# Nanobody substitutions on a helical face of a nose resistant-to-fluoxetine protein domain

The surface to picture is mostly helical. It belongs to a nose resistant-to-fluoxetine protein N-terminal domain-containing protein from Filarioidea, and the binder is a nanobody, a single antibody domain. Everything here, structures and outcomes alike, was computed; no change in binding was measured.

Target: MDYLWPTILNDINLPETVVEMCEITQRLPFTSNCRNGLAKIFCSLATFLDANWKECKLESVDYEQCVNCSRNKTNITRQTSWVVTWLDSLGKMPPAVSEGNYYWLGDYEQCSMLRQTGAFDGRYCRILLEIPDAKTHRHCPQLDTITIHFGLCAPSMCTTEEITQLSESQLTIFD

Starting nanobody: QVQLQESGGGLVQAGGSLRLSCAASGNIFSDYYMGWYRQAPGKEREFVAAIMYRDRTFYADSVKGRFTISRDNAKNTVYLQMNSLKPEDTAVYYCASYFGDYWGQGTQVTVSS

Backbone model:
């Protein structure tokens, strides 16, 4: 619902934060093919959000400017909408986390579909995220960690080392 | 068919200026993500500058303050104004749309010392 976006929240820099992530990908110390794949994710997301964040009537609008803005918004949305599928493919917290379900694998089929359609050359991989044990076992001073298996549709041109360096965690690639 | 055509490259002395143009045709609209990349001999292609929807711009640190990216949506053309050129800026400059999905042929920029 468009009226659920309060005007102040539209100005809170969510698009700016993703634009900064897009810019950072261009400077990563990786191969150019991996950088381009990462940039395609974050810069496409930034473009999608920016195109859909504000209405075409932001400016003093005559009819032709409104039509041109709407047409450009539609074209940009069509070209970048695959990032919604990419977001949807990410690992997410499942039920039974408190019972030890640390397998947040996302959706392999959505990642495969992005490659099949040519929208994004992605490869499904499993990232190992180690976090401190959040339980109240502080009386047991061993450095306990919880390992979360997180599914990610990564650019196929990125090596395991590149993805690991980005995520600060171990990476397992599944095909 | 989508096409990008660069122009404006050439030989210039250090400290000089050049303006590159990238004309887009087909289904490319210059008000999308458009970028400039460059590749020096023996090096990987590197990012130079980009312009996004609503004219947000990014620059590589090596060109910030010297290069300016802009566009003219009426002409479907993106520009790279390069000032205070250095010999290190010598490269083939490529225009790209949509993060490398569409590339131009490249234009040579040579900066003599």
């Amino acid at each position: 619902m468009d009226y659920l976006w309060p005007t102040i929240l539209n100005d809170i820099n969510l698009p700016e934060t993703v634009v900064e992530m897009c810019e950072i990908t261009q400077r990563l110390p990786f191969t150019s093919n991996c950088r381009n794949g990462l940039a395609k994710i974050f810069c496409s997301l930034a473009t999608f959000l920016d195109a859909n964040w504000k209405e075409c009537k932001l400016e003093s609008v005559d009819y032709e400017q409104c039509v041109n803005c709407s047409r450009n918004k539609t074209n940009i949305t069509r070209q970048t909408s695959w990032v919604v599928t990419w977001l949807d493919s990410l690992g997410k917290m499942p039920p039974a986390v408190s019972e030890g379900n640390y397998y947040w694998l996302g959706d392999y089929e959505q990642c495969s579909m992005l490659r099949q359609t040519g929208a994004f050359d992605g490869r499904y991989c499993r990232i190992l995220l180690e976090i401190p044990d959040a339980k109240t076992h502080r009386h047991c001073p061993q450095l306990d960690t919880i390992t979360i298996h997180f599914g990610l549709c990564a650019p196929s041109m990125c090596t395991t080392e590149e993805i690991t360096q980005l995520s600060e965690s171990q990476l397992t690639i599944f095909d | 068919q989508v096409q990008l055509q660069e122009s404006g490259g050439g030989l210039v002395q250090a400290g000089g200026s050049l303006r590159l143009s990238c004309a887009a045709s087909g289904n490319i609209f210059s008000d999308y993500y458009m970028g400039w990349y460059r590749q020096a001999p023996g090096k990987e292609r590197e990012f130079v500058a980009a312009i996004m929807y609503r004219d947000r711009t990014f620059y590589a640190d090596s060109v910030k303050g010297r290069f300016t990216i802009s566009r003219d949506n009426a002409k479907n053309t993106v520009y790279l104004q390069m000032n205070s050129l250095k010999p290190e800026d010598t490269a083939v400059y490529y225009c790209a749309s949509y993060f490398g999905d569409y590339w131009g042929q490249g234009t040579q920029v040579t900066v003599s010392s």

Three kinds of chemistry meet on the target's side. There are greasy patches around V19, C22, C43, A46 and I76, polar residues such as Q26, N72 and Q79, and charged ones such as E16 and K40.

The starting nanobody covered this face with all three CDRs and some framework. From CDR1, its Y33 hydrogen-bonded to target Q26 and D31 to target N72. From CDR2, its R56 formed a salt bridge with target E16, while F58 packed against target V19, C22 and E23. From CDR3, its F99 rested on target K40, C43 and S44, and D101 paired its negative charge with K40. In the framework, E44 hydrogen-bonded to the backbone of target S32.

In each round, the variant was compared with the incumbent, meaning the best design up to that point.

## Round 1: Y32F

This substitution in CDR1 removed a tyrosine's hydroxyl and kept its ring. The Y32F variant's grip on the target was predicted to be about as tight as before, so the incumbent stayed.

Y32 had packed on target I76 and Q79. F32 was modelled against target T47 and T80 instead. The likely reason for the small effect is that an aromatic ring remained to cover the target, whichever neighbors it touched.

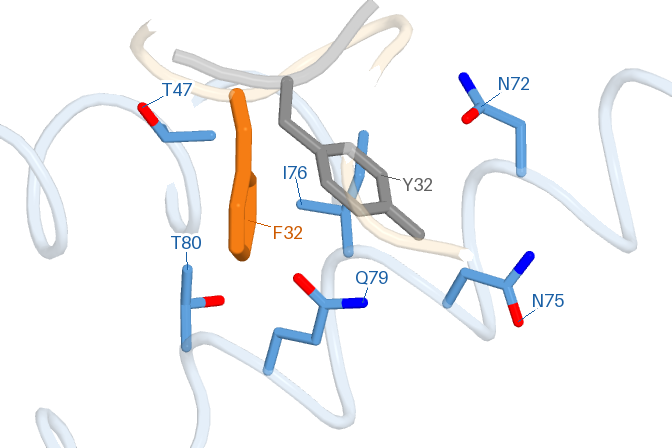
Close-up of Y32F, with the old side chain in gray, the new one in orange, and target residues T47, N72, N75, I76, Q79 and T80 in blue. Each close-up shows one of several predicted models, with close polar atoms joined by dashes; the text counts only contacts that most of the models share.

## Round 2: G100F

Here a CDR3 glycine, which has no side chain beyond a hydrogen, became phenylalanine. In the G100F variant, the binder's hold on the target was predicted to be stronger, and the substitution was carried forward.

G100 had made no steady contact with the target. F100 packed on target N36, A39 and K40, and the binder's Y37 gained a hydrogen bond to target Q26. Two contacts went the other way: Y32 no longer packed on target Q79, nor Y53 on target I76. A plausible reading is that the large ring covered a stretch of target that glycine had left bare.

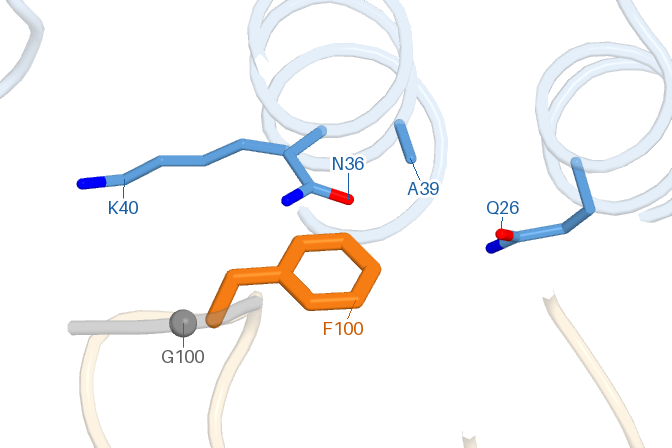
Close-up of G100F, with target residues Q26, N36, A39 and K40.

## Round 3: N27S, Y53R and Y98Q

This round touched all three CDRs at once. Affinity annotation (N27S, Y53R, Y98Q): a predicted decline from the incumbent, which was kept.

Position 27 in CDR1 had no steady target contact before or after. In CDR2, R53 packed on target D50, A51 and I76 and formed a salt bridge with D50, where Y53 had packed on D50 alone. In CDR3, Y98 had packed on target Q79 and T80 and hydrogen-bonded to their backbone; Q98 held no steady contact. Gains at one position sat beside losses at another, and the bundle cannot say which substitution was responsible.

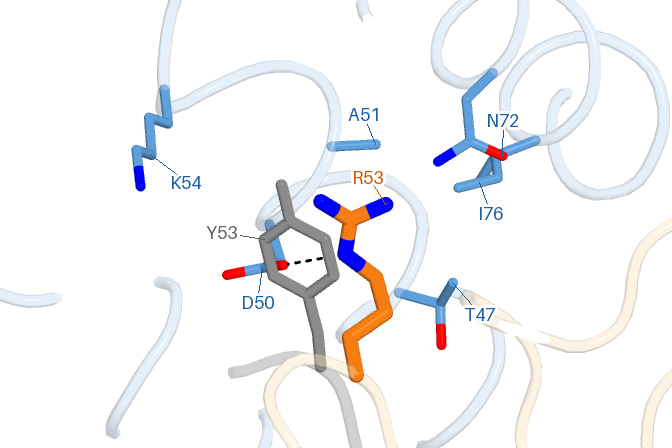
Close-up of Y53R, with target residues T47, D50, A51, K54, N72 and I76.

## Round 4: F58L

F58 sits in CDR2, where this substitution exchanged an aromatic ring for a smaller, still greasy side chain. The sequence containing F58L was predicted to bind the target much more loosely, and it was set aside.

The local contacts alone would not have suggested so large a drop. F58 had packed on target E23, and L58 packed on both E23 and Q26. The losses were elsewhere on the binder: F29 came away from target N75, and M52 from target C22. Leucine's smaller bulk may have supported this arrangement less well, though that is an inference.

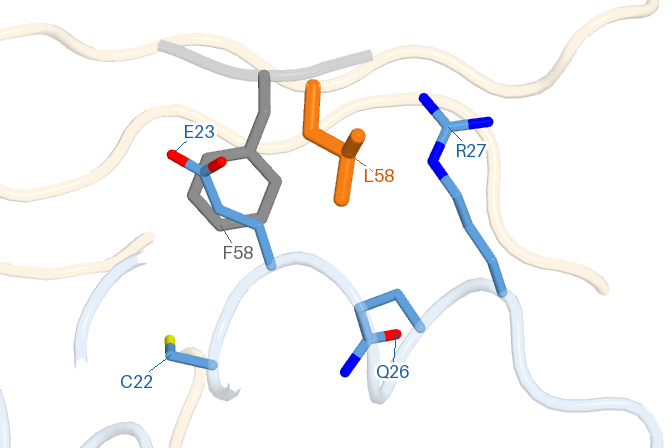
Close-up of F58L, with target residues C22, E23, Q26 and R27.

## Round 5: F29R

This CDR1 substitution put a long, positively charged side chain where a ring had been. In the F29R variant, recognition of the target was predicted to be poorer, and the incumbent stood.

F29 had packed on target N75. R29 made no steady contact with the target at all. The probable cost was a greasy contact given up for a charge that found no partner.

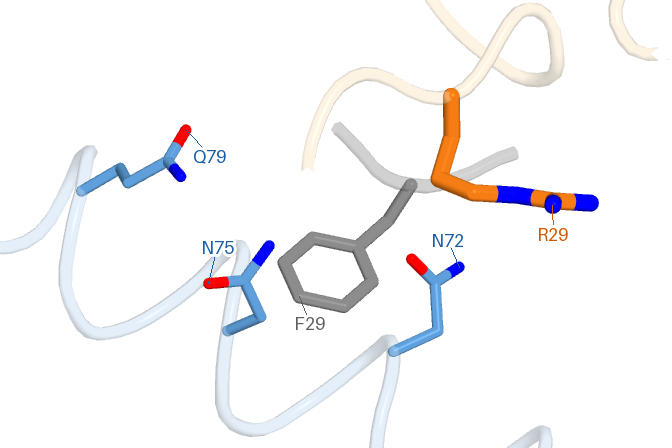
Close-up of F29R, with target residues N72, N75 and Q79.

## Round 6: Y32R

Back at CDR1 position 32, arginine now replaced tyrosine. The Y32R variant's grip on the target was predicted to be far looser than before, and the substitution was dropped.

In the incumbent, Y32 packed on target I76 and hydrogen-bonded to target Q79. The model did not place R32 reliably, so its new contacts cannot be described. One inference fits both single substitutions tried here so far: phenylalanine kept the aromatic ring, whereas arginine replaced it with a charge beside a greasy isoleucine.

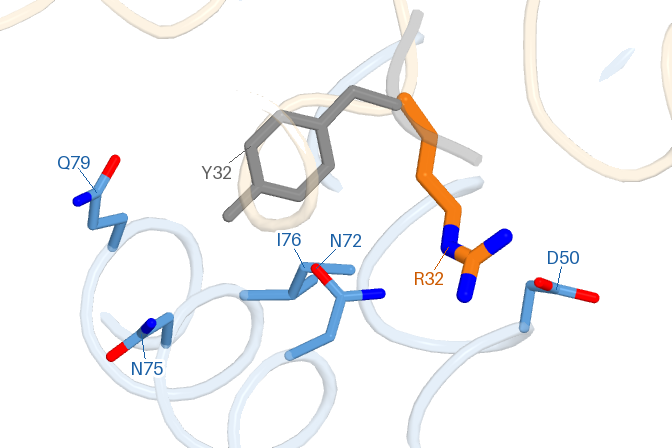
Close-up of Y32R, with target residues D50, N72, N75, I76 and Q79.

## Round 7: Y98R

This round returned to CDR3 position 98, this time with arginine and no companion substitutions. In the Y98R variant, the binder's hold on the target was predicted to be roughly unchanged, and the incumbent was retained.

On paper a good deal was lost. Y98 had packed on target Q79 and T80 and hydrogen-bonded to their backbone, while R98 made only slight contact with Q79. Elsewhere, the binder's Y53 gained packing on target A51, and F29 lost its contact with target N75. The tyrosine's contacts may have been worth less than they looked.

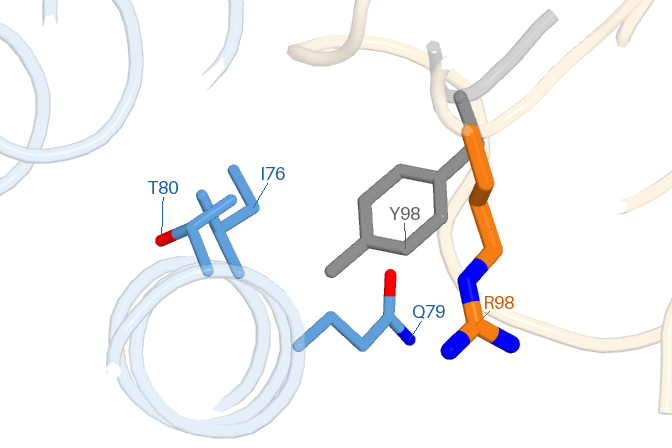
Close-up of Y98R, with target residues I76, Q79 and T80.

## Round 8: Y53R

The CDR2 substitution from the third round now appeared alone. Affinity annotation (Y53R): a large predicted decline from the incumbent, which remained in place.

Y53 had packed on target D50. R53 kept that contact and added a salt bridge with D50, and the binder's Y32 gained packing on target T47. Yet R53 also lay against target K54, which carries the same positive charge. That repulsion may have offset the new salt bridge, although the contacts do not fully account for the size of the drop.

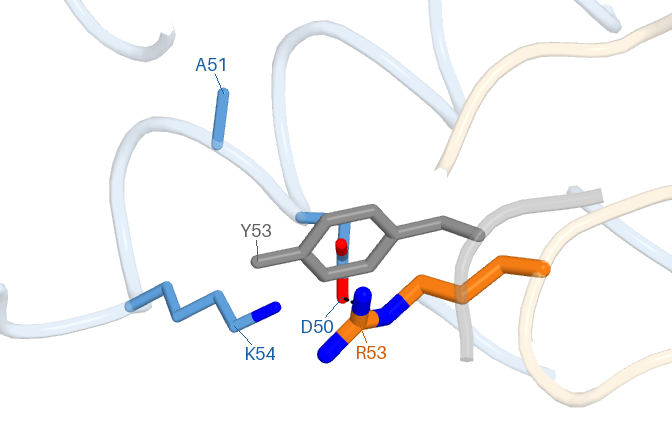
Close-up of Y53R, with target residues D50, A51 and K54.

## Round 9: F29Y, F58T and D101V

One substitution fell in each CDR. The sequence containing F29Y, F58T and D101V was predicted to bind the target far more loosely, and none of the three was kept.

Before the change, F29 packed on target N75, F58 packed on target E23, and D101 formed a salt bridge with target K40. None of the three replacements was placed reliably by the model. Valine carries no charge, so it could not have kept the salt bridge with K40, but the share owed to each substitution is unknown.

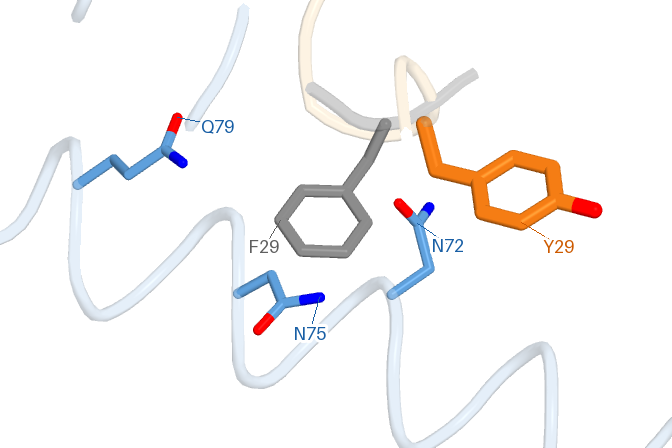
Close-up of F29Y, with target residues N72, N75 and Q79.

## Round 10: F58H

At CDR2 position 58, histidine brought a ring that is smaller and more polar than phenylalanine's. In the F58H variant, recognition of the target was predicted to be much poorer, and F58 stayed.

F58 had packed on target E23; the position of H58 was too uncertain to read contacts from. Since histidine is itself aromatic, a ring alone was evidently not enough in this setting. Its polarity or smaller size may have counted against it.

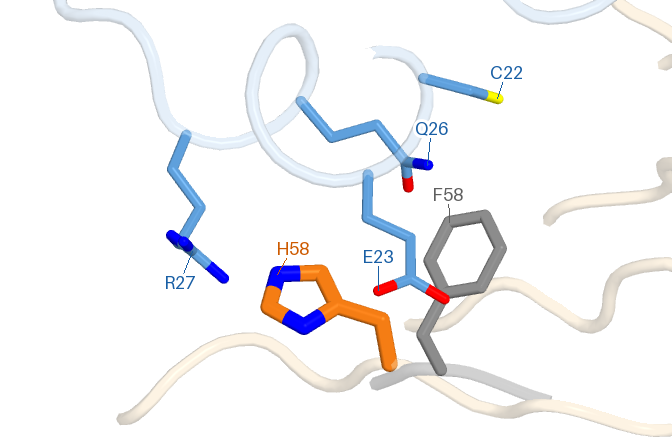
Close-up of F58H, with target residues C22, E23, Q26 and R27.

## Round 11: F58V

Valine came next at the same position, greasy but short. The F58V variant's grip on the target was predicted to be far looser than before, and the incumbent was unchanged.

The packing of F58 on target E23 was again the reference, and V58 was again not confidently placed. Valine is greasy, so polarity cannot be the complaint here; its small size is the simpler inference.

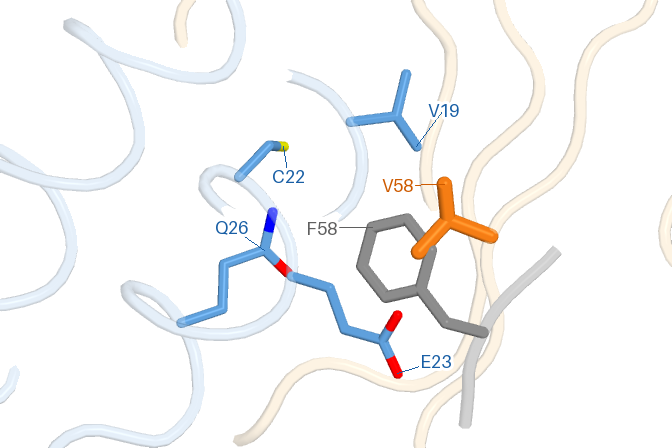
Close-up of F58V, with target residues V19, C22, E23 and Q26.

## Round 12: Y32Q, R56W and F99W

This set changed one residue in each CDR. In the Y32Q, R56W and F99W variant, the binder's hold on the target was predicted to be weaker, and the set was not carried forward.

Q32 kept the hydrogen bond to target Q79 but lost the packing on target I76. W56 packed on target P15, E16 and V19, giving up R56's salt bridge with E16. W99 stayed on target C43, S44, T47 and T80 but left K40. The binder's Y53 gained packing on target A51 and I76. The lost charge pair with E16 may have mattered, but the three effects cannot be separated.

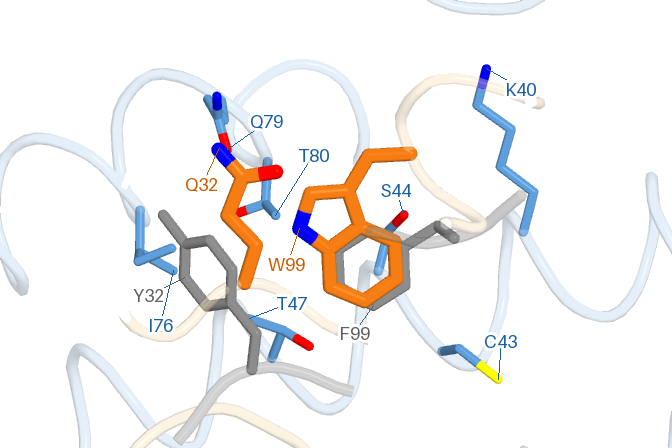
Close-up of F99W and Y32Q, with target residues K40, C43, S44, T47, I76, Q79 and T80.

## Round 13: Y32L, Y33L and R56M

Two CDR1 tyrosines became leucine, and a CDR2 arginine became methionine. Affinity annotation (Y32L, Y33L, R56M): a large predicted decline from the incumbent, which was kept.

Y32 and Y33 had hydrogen-bonded to target Q79 and Q26 while packing on greasy neighbors, I76 for Y32 and C22 and C43 for Y33. R56 had held its salt bridge with target E16. The new side chains had no reliable placement, but leucine and methionine cannot replace those polar and charged interactions, which probably contributed to the drop.

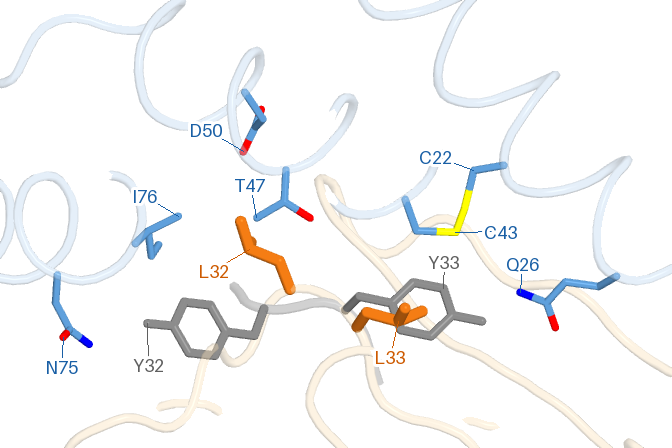
Close-up of Y33L and Y32L, with target residues C22, Q26, C43, T47, D50, N75 and I76.

## Round 14: Y98G

Position 98 in CDR3 now lost its side chain altogether. The sequence containing Y98G was predicted to bind the target more tightly, and the substitution joined G100F in the incumbent.

The contacts do not explain this. Y98's packing on target Q79 and T80 and its hydrogen bonds to their backbone all disappeared, and G98 made no steady contact. The binder's F29 also lost target N75, and F99 lost K40. All that can be said is that the tyrosine's visible contacts were not a reliable guide to its value.

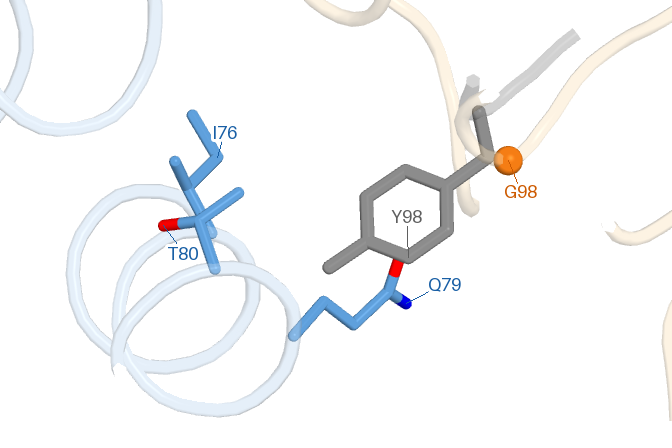
Close-up of Y98G, with target residues I76, Q79 and T80.

## Round 15: F29E, Y32F and F58L

This set paired two CDR1 changes with one in CDR2. In the F29E, Y32F and F58L variant, recognition of the target was predicted to be better, and all three were carried forward.

F29 had no steady contact in this incumbent, whereas E29 formed a salt bridge with target R78. F32 packed on target N72, N75, I76 and Q79, where Y32 had touched only N75 and I76. L58 kept target E23 but lost V19. Contacts to target R27 also went, including a salt bridge from the binder's D61. The new opposite-charge pair is a reasonable candidate for the gain, but no single substitution can be credited.

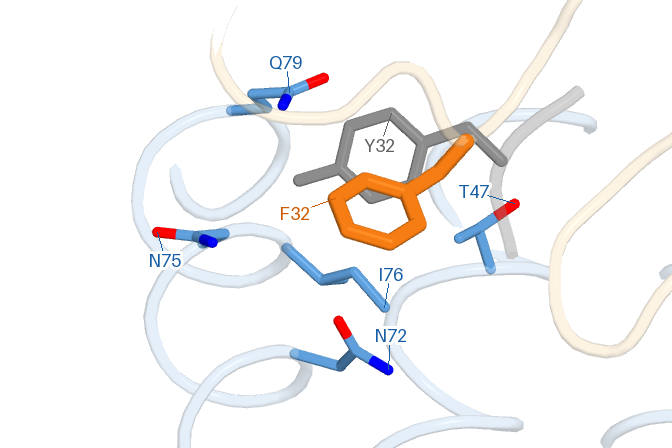
Close-up of Y32F, with target residues T47, N72, N75, I76 and Q79.

## The best design

The overall best was the product of that round. It carried F29E, Y32F, F58L, Y98G and G100F, and its predicted binding was far stronger than the starting nanobody's.

Best nanobody: QVQLQESGGGLVQAGGSLRLSCAASGNIESDFYMGWYRQAPGKEREFVAAIMYRDRTLYADSVKGRFTISRDNAKNTVYLQMNSLKPEDTAVYYCASGFFDYWGQGTQVTVSS

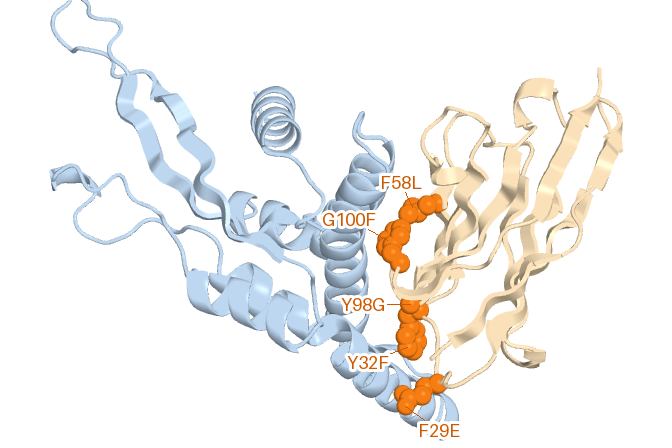
The whole final complex, with the target in pale blue, the binder in pale orange, and side chains that differ from the start as orange spheres.

## What this target wants from a binder

The predictions favor aromatic side chains on the greasy and mixed parts of this face. Binder F100 covers target N36, A39 and K40, and its arrival is the clearest single gain. At position 32 a ring is also favored: phenylalanine was tolerated alone, arginine was strongly disfavored, and glutamine and leucine appeared only in weaker combinations. Y53 is better left as tyrosine than made arginine, despite the salt bridge arginine can form with target D50.

Charge should be matched to its neighbor. Binder R56 faces target E16, D101 faces K40, and E29 faces R78. Sets that removed R56 or D101 were predicted to be weaker, though other changes came with them. At position 29, arginine was disfavored, while glutamate appeared in an improved set.

Y33, which joins a hydrogen bond to target Q26 with packing on C43, is worth keeping, though it was tested only in a set.

Two positions call for caution. At 58, leucine, histidine and valine were each strongly disfavored alone, yet leucine sits in the best design, so its value seems to depend on its surroundings. At 98, glycine was favored over a tyrosine with several contacts, a reminder that more contacts need not mean a stronger predicted hold.